Target, a bacterial four helix bundle protein (possibly one domain of it): MGETPKTALLHQIRRSSRSVCANLAEAWRKRRYEAAFVAKLNDCEAEAAETQTWIEFSVKCGYLNVEIGRELYGTYNQILSGLVNMINHSESWLMKH

Starting design, a 69-residue minibinder: SKIKEMKKKVDELVEKGDIEGALELPPEFLAEIDEDEDVDFEEVVEKNAEILKVMLKVIINSKEELKKQ

In silico complex, binder last:
Amino acid sequence: MGETPKTALLHQIRRSSRSVCANLAEAWRKRRYEAAFVAKLNDCEAEAAETQTWIEFSVKCGYLNVEIGRELYGTYNQILSGLVNMINHSESWLMKH
Amino acid sequence: SKIKEMKKKVDELVEKGDIEGALELPPEFLAEIDEDEDVDFEEVVEKNAEILKVMLKVIINSKEELKKQ
């Protein structure tokens, strides 16, 4: 595989970012069972944190402006906070019956 | 824009009560644009973050509607 370091990093960001979205949609469908719901939210959290790691690498490598990277990292902090809140209140999200 | 159109469709699905459909549309949209574009790092991360915020807003608002019963 003749990928450049920049292209490889872009692929990683795309993969982890898309995984957050896909796992979130999947979590909604798993609200019948608390353990399944929380497991998918944990997957979302892990992929969001991984995306933050790739943002940091992109800034350090000079592929992303530092000020823009700071903003995006902060956006993912807000996303993580929302996910954690859902996990901590997971029972309130469950489908009844 | 494509994102604006996607957000409009999501809003329409929410209005109809189809929350599952509203949450499935954004990941499908992302898969489509990734195939069609050579985009830079900023655009990739910004688009994904914006779409994820749309999904979280739909989810949170859906819980608030349940509390109003």

The site was mostly helical. The binder's third helix lay along a largely hydrophobic strip running from target L10 and I13 past C21, L24 and I79 to W28 and W93. Its second helix and the following loop faced target R14, R18, W28 and R29. All structures and binding effects described here were computed, not measured in a laboratory. Each variant was made from, and compared with, the best design so far, called the reference.

## Variant 1

V45L with L52A was predicted to bind much more tightly and became the reference. Binder L45 kept the valine's partners, target I13, I55 and L72, while A52 gave up target V20 and C21 but held I79. Binder I51 reached target C21, and D38 gained a backbone hydrogen bond with target R14. More bulk at 45 and less at 52 may have seated the helix better.

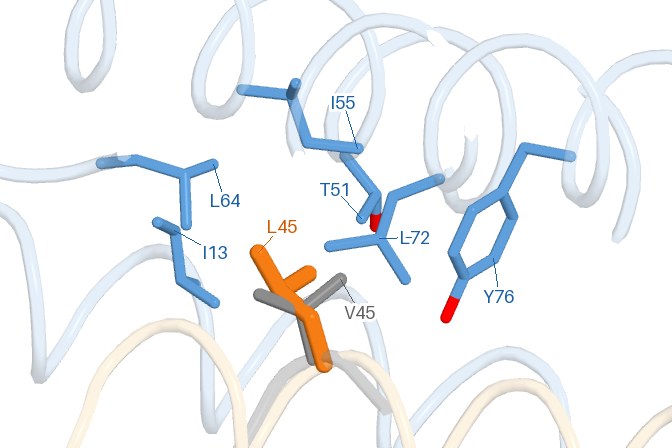
V45L near target I13, I55 and L72, with the old side chain gray, the new one orange and target residues blue. Only one of the repeated predictions is pictured each time, with dashes for its possible hydrogen bonds; the text goes by what most predictions agree on, which may be fewer bonds.

## Variant 2

The predicted effect of L23Y and N48E was strongly negative. Binder L23 had rested on target W28, and N48 had hydrogen-bonded to target S17. The variant could not be placed reliably, leaving unclear whether the added bulk or charge was responsible.

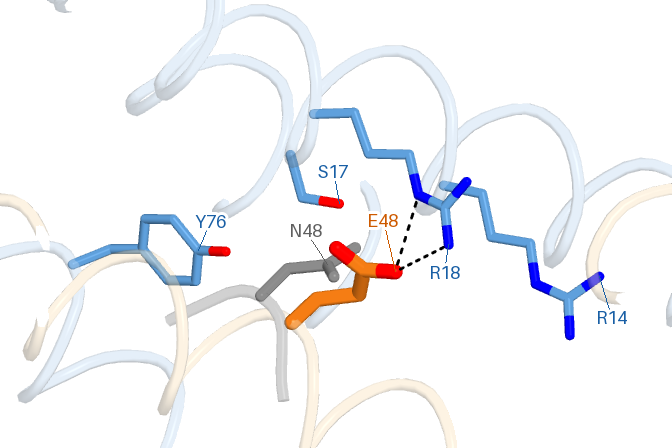
N48E near target R14, S17 and R18.

## Variant 3

V39D, N48H and L56Y left predicted binding about unchanged and were not kept. Binder H48 preserved the hydrogen bond to target S17 and also reached R14 and R18. Binder Y56 traded target L24 and I79 for G82 and M86, while D39 largely lost the valine's contact with target L10. Gains and losses may have cancelled.

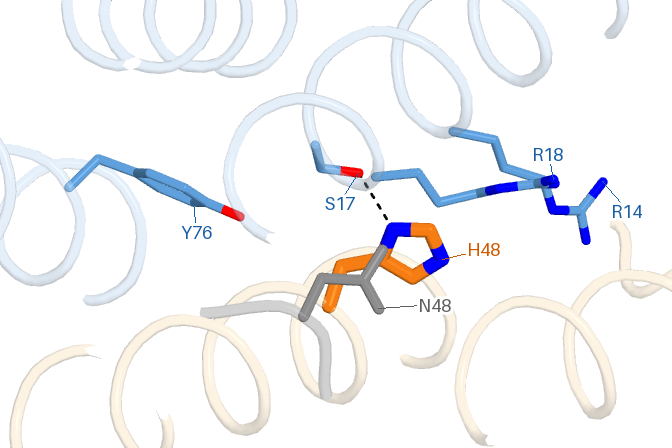
N48H beside target R14, S17 and R18.

## Variant 4

E46K and M55G were expected to hurt. Binder M55 had covered target C21, L24 and A25, whereas glycine only grazed L24. Binder K46 settled against target I68, which the glutamate had merely brushed. The lost methionine packing seemed the likelier cause, and glycine also tends to weaken helices.

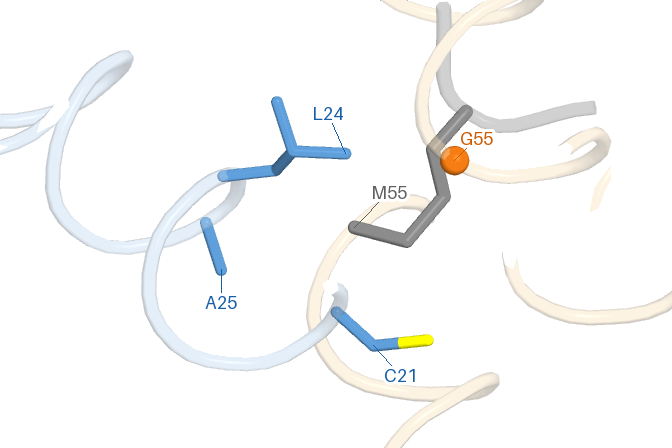
M55G opposite target C21, L24 and A25.

## Variant 5

E20D, I51A and S62Y were predicted to stabilize the complex, and all were carried into the new reference. Binder D20 hydrogen-bonded to target W28, where E20 had lain against R29. Binder Y62 packed against that tryptophan, which serine had hardly reached. A51 mostly withdrew from target C21, while binder P27 regained it and K53 met target T75. Fuller engagement of W28 plausibly helped, though no mutation was isolated.

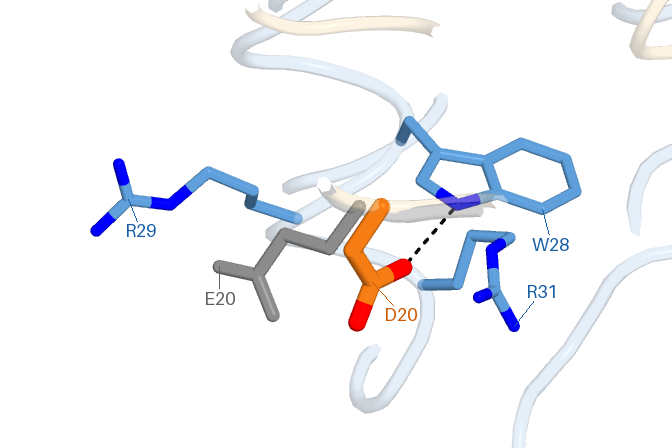
E20D near target W28, R29 and R31.

## Variant 6

Combining N48H, M55G and K67D gave what was expected to be a much weaker binder. Binder H48 kept the bond to target S17 and added one to the backbone of R18, while position 67 had no stable contact before or after. G55 again left target C21 and A25 and barely reached L24, making it the main suspect. Binder L30 and D38 also lost backbone hydrogen bonds.

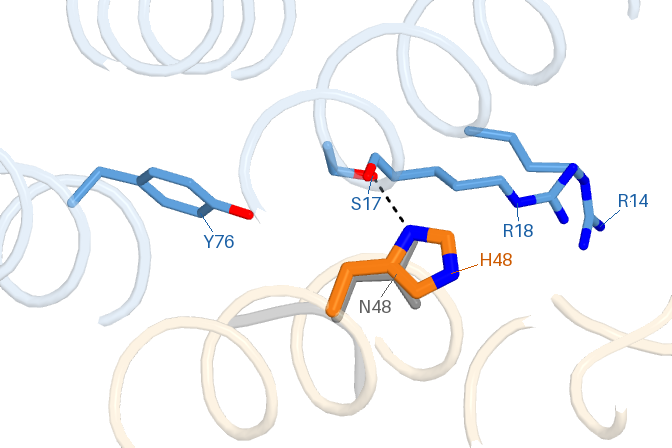
N48H among target R14, S17, R18 and Y76.

## Variant 7

K53R and M55R were predicted to destabilize the complex greatly. Binder R53 lay on target T75 and I79 as lysine had. R55 hydrogen-bonded to the backbone of target C21 but abandoned L24 and A25, and binder P27 lost target C21 and A22. A charged group probably suited this nonpolar patch poorly.

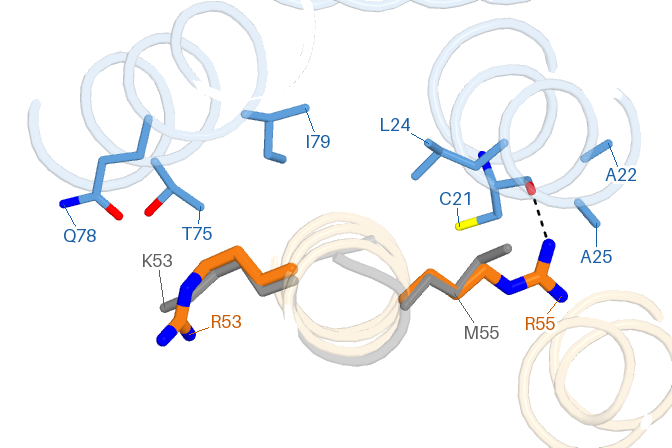
M55R and K53R with target C21, L24, A25, T75 and I79.

## Variant 8

With F41I and N48H, the predicted effect was roughly neutral, and the reference stayed. Binder I41 retained target K6, L10, I13 and Y63 but lost the phenylalanine's reach to L9 and S58. H48 repeated its contacts from variant 6. A smaller hydrophobic residue at 41 appeared tolerable, unless histidine masked a cost.

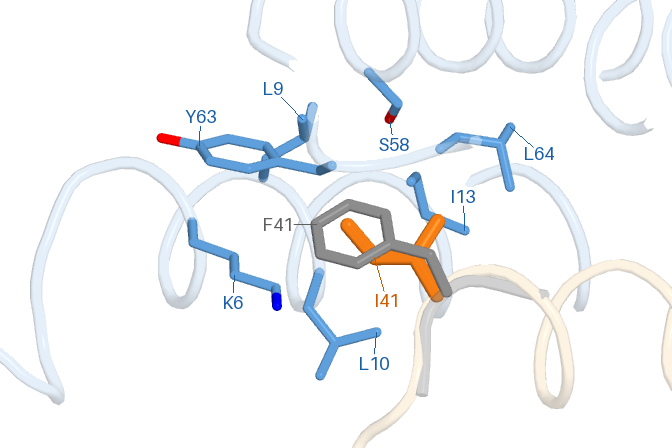
F41I among target K6, L9, L10, I13, S58 and Y63.

## Variant 9

L23K with D38K was predicted to bind far more weakly, and no dependable binding arrangement emerged. Binder L23 had packed against target W28, and D38 had formed a salt bridge with target R18 and a backbone hydrogen bond with R14. Lysine at 38 would likely be repelled by those arginines.

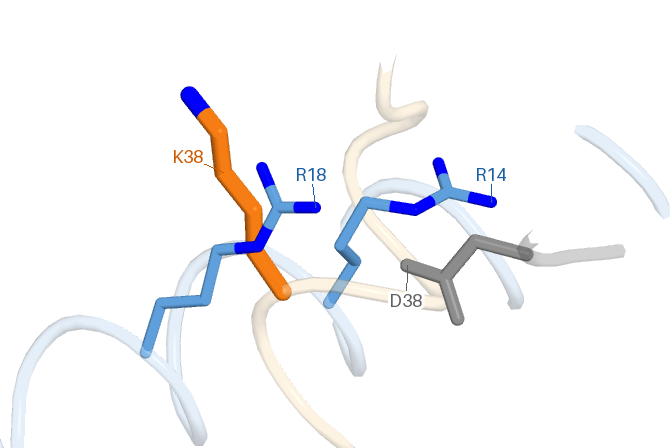
D38K near target R14 and R18, with the variant laid onto the earlier design's pose.

## Variant 10

A52L and K53N were expected to hurt badly. Binder L52 recovered target V20 and C21, but N53 nearly lost the lysine's packing on target T75 and I79, and the backbone hydrogen bonds of binder L30 and D38 disappeared. Together with variant 1, this suggested that leucine at 52 held the helix in a less favorable position, although K53N could have contributed.

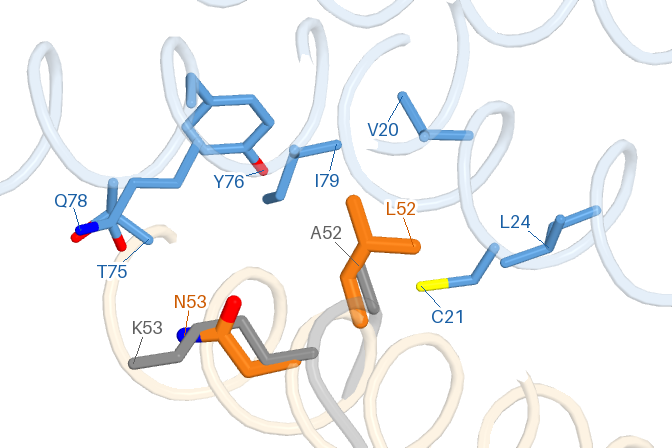
A52L and K53N near target V20, C21, T75 and I79.

## Variant 11

For E35R and I59K, the predicted effect was sharply negative, with the binder's position left uncertain. Binder I59 had nestled among target L24, W28, M86 and W93, a likely costly place to bury a charge. R35 also put a positive charge where glutamate had touched target R14.

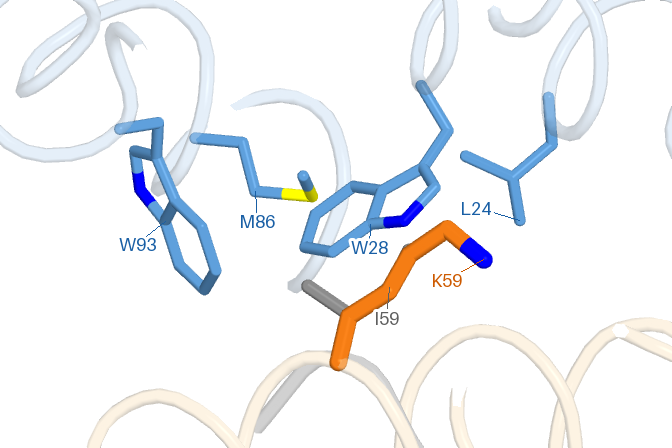
I59K among target L24, W28, M86 and W93.

## Variant 12

D38S, M55A and I59A yielded a design expected to be a far weaker binder, with no reliable model of the complex. Serine could not reproduce the salt bridge to target R18, and the alanines probably left the surface around target L24 and W28 underfilled.

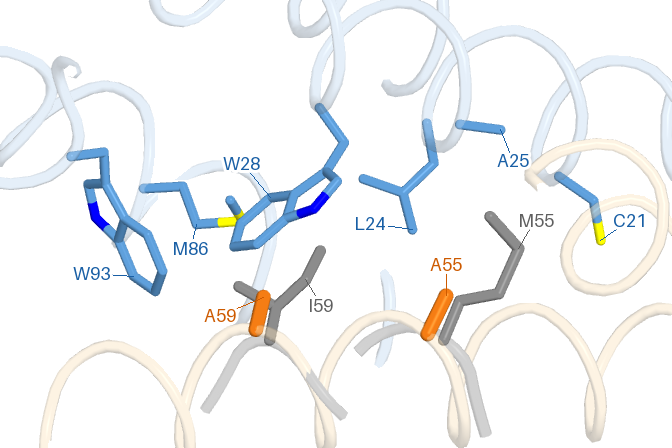
I59A and M55A opposite target C21, L24, A25, W28, M86 and W93.

## Variant 13

L23Y and M55A were predicted to destabilize the complex severely, and the binding geometry was unresolved. The original residues had covered neighboring surfaces, target W28 and target C21, L24 and A25. Each mutation had already appeared in a poorly scoring combination, so neither could be singled out.

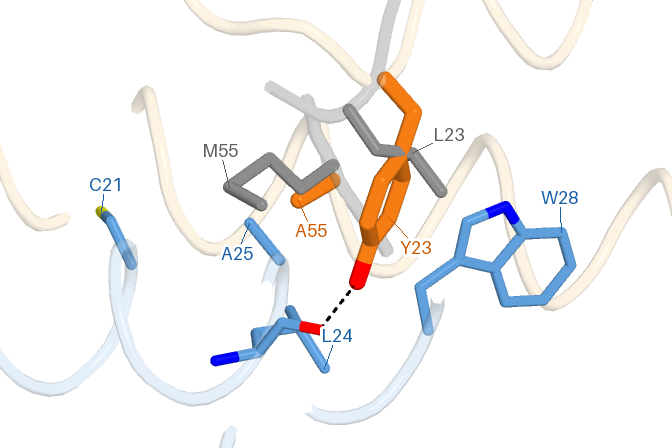
L23Y and M55A near target C21, L24, A25 and W28.

## Variant 14

L30P, D38K and L45S were expected to hurt greatly, and no trustworthy placement was found. Proline could have distorted the second helix where L30 met target R18 and C21. Lysine reversed the charge facing target R18, and serine removed hydrophobic bulk from against target I13, I55 and L72.

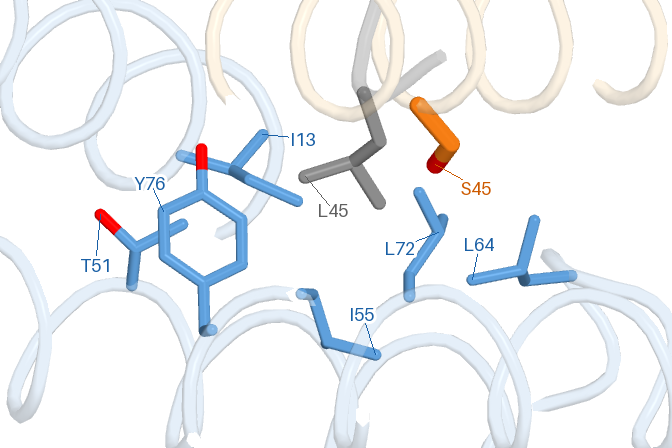
L45S near target I13, I55 and L72.

## Variant 15

The design carrying I19E and L56H was predicted to bind much more weakly, without a well-defined position on the target. Binder I19 had touched target W28, and L56 target L24 and I79. More polar side chains probably matched these greasy surfaces poorly.

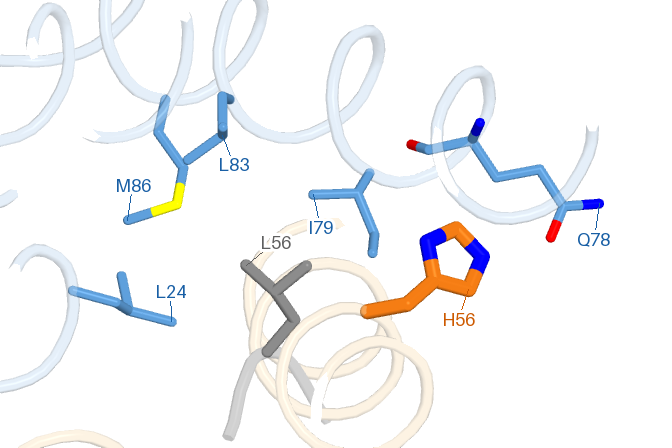
L56H near target L24, I79 and M86.

## Variant 16

The predicted effect of E24K and D38R was negative. Binder K24 lost the salt bridge to target R29 and scarcely touched it, while R38 held neither R14 nor R18. Binder D34 picked up a salt bridge with target R18, which may have softened the cost of two charge reversals.

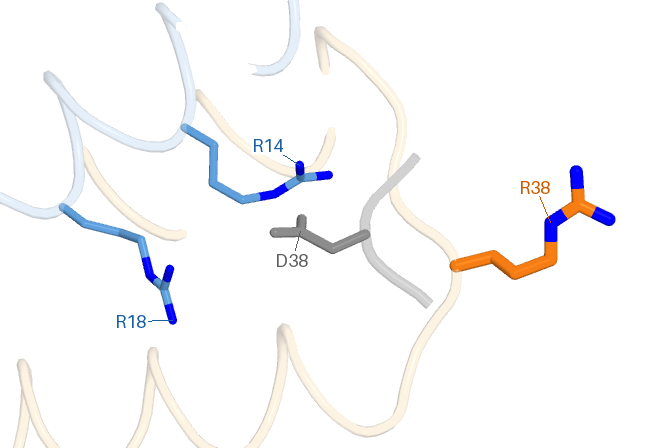
D38R near target R14 and R18.

## Variant 17

D20S, L30F and F41W were predicted to destabilize the complex substantially, leaving its arrangement in doubt. Binder D20 had supplied a hydrogen bond to target W28. The larger rings may have crowded target R18 and C21 at position 30, or the pocket around target L10, I13 and Y63 at position 41.

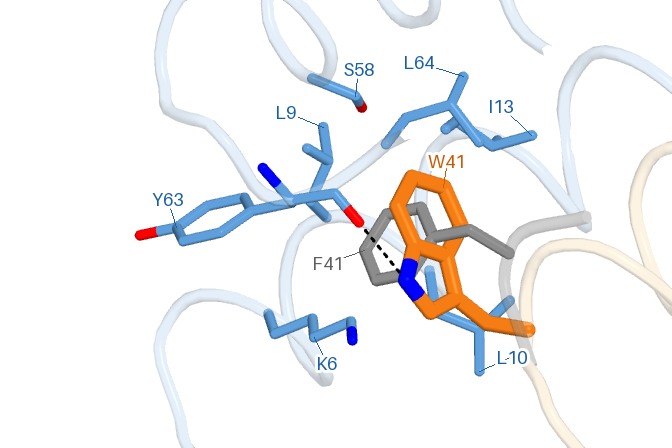
F41W among target L9, L10, I13 and Y63.

## Variant 18

I19T with E35G was expected to make a much weaker binder, and the model could not settle on a placement. Threonine offered target W28 less hydrophobic surface than isoleucine, and glycine removed the side chain that had touched target R14. These modest contacts did not fully explain so large a change.

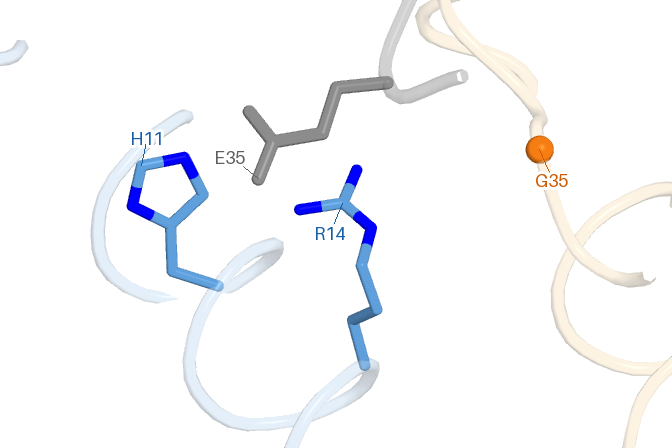
E35G near target H11 and R14, with the variant laid onto the earlier design's pose.

## The resulting design

Variant 5 was the best overall, carrying E20D, V45L, I51A, L52A and S62Y. It had a confidently modelled interface and was predicted to bind much more tightly than the start.

Its sequence: SKIKEMKKKVDELVEKGDIDGALELPPEFLAEIDEDEDVDFEEVLEKNAEAAKVMLKVIINYKEELKKQ

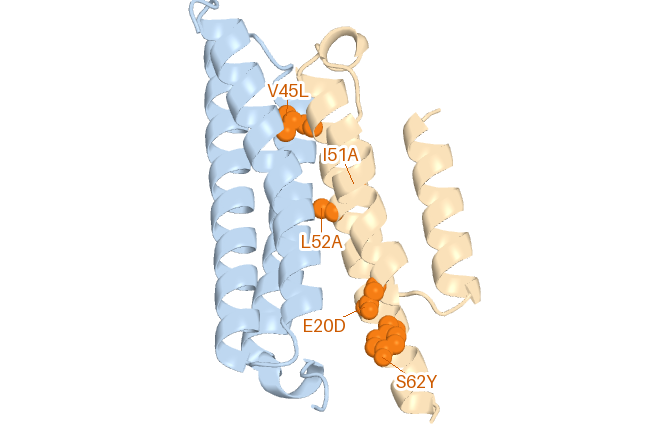
The final complex, with the target pale blue, the binder pale orange and side chains that differ from the start as orange spheres.

## What the target wants

Mutations always came in groups, so single-position preferences remained inferences. The predictions favored a hydrophobic face on the binder's third helix: phenylalanine or isoleucine at 41 against target L10 and I13, leucine at 45 against target I55 and L72, and M55, L56 and I59 around target L24. Small alanine was favored at binder 52, and asparagine or histidine at 48 served target S17.

Target W28 was best surrounded by binder I19, L23, I59 and Y62, with a hydrogen bond from D20. The target's arginines favored acidic partners, binder D38 for R18 and E24 for R29.

The predictions argued against positive charges at binder 24, 35 or 38, against shrinking or charging 55 and 59, and against polar replacements at 19, 23 or 45. Added bulk at 52 also looked unfavorable, even though it touched more of the target.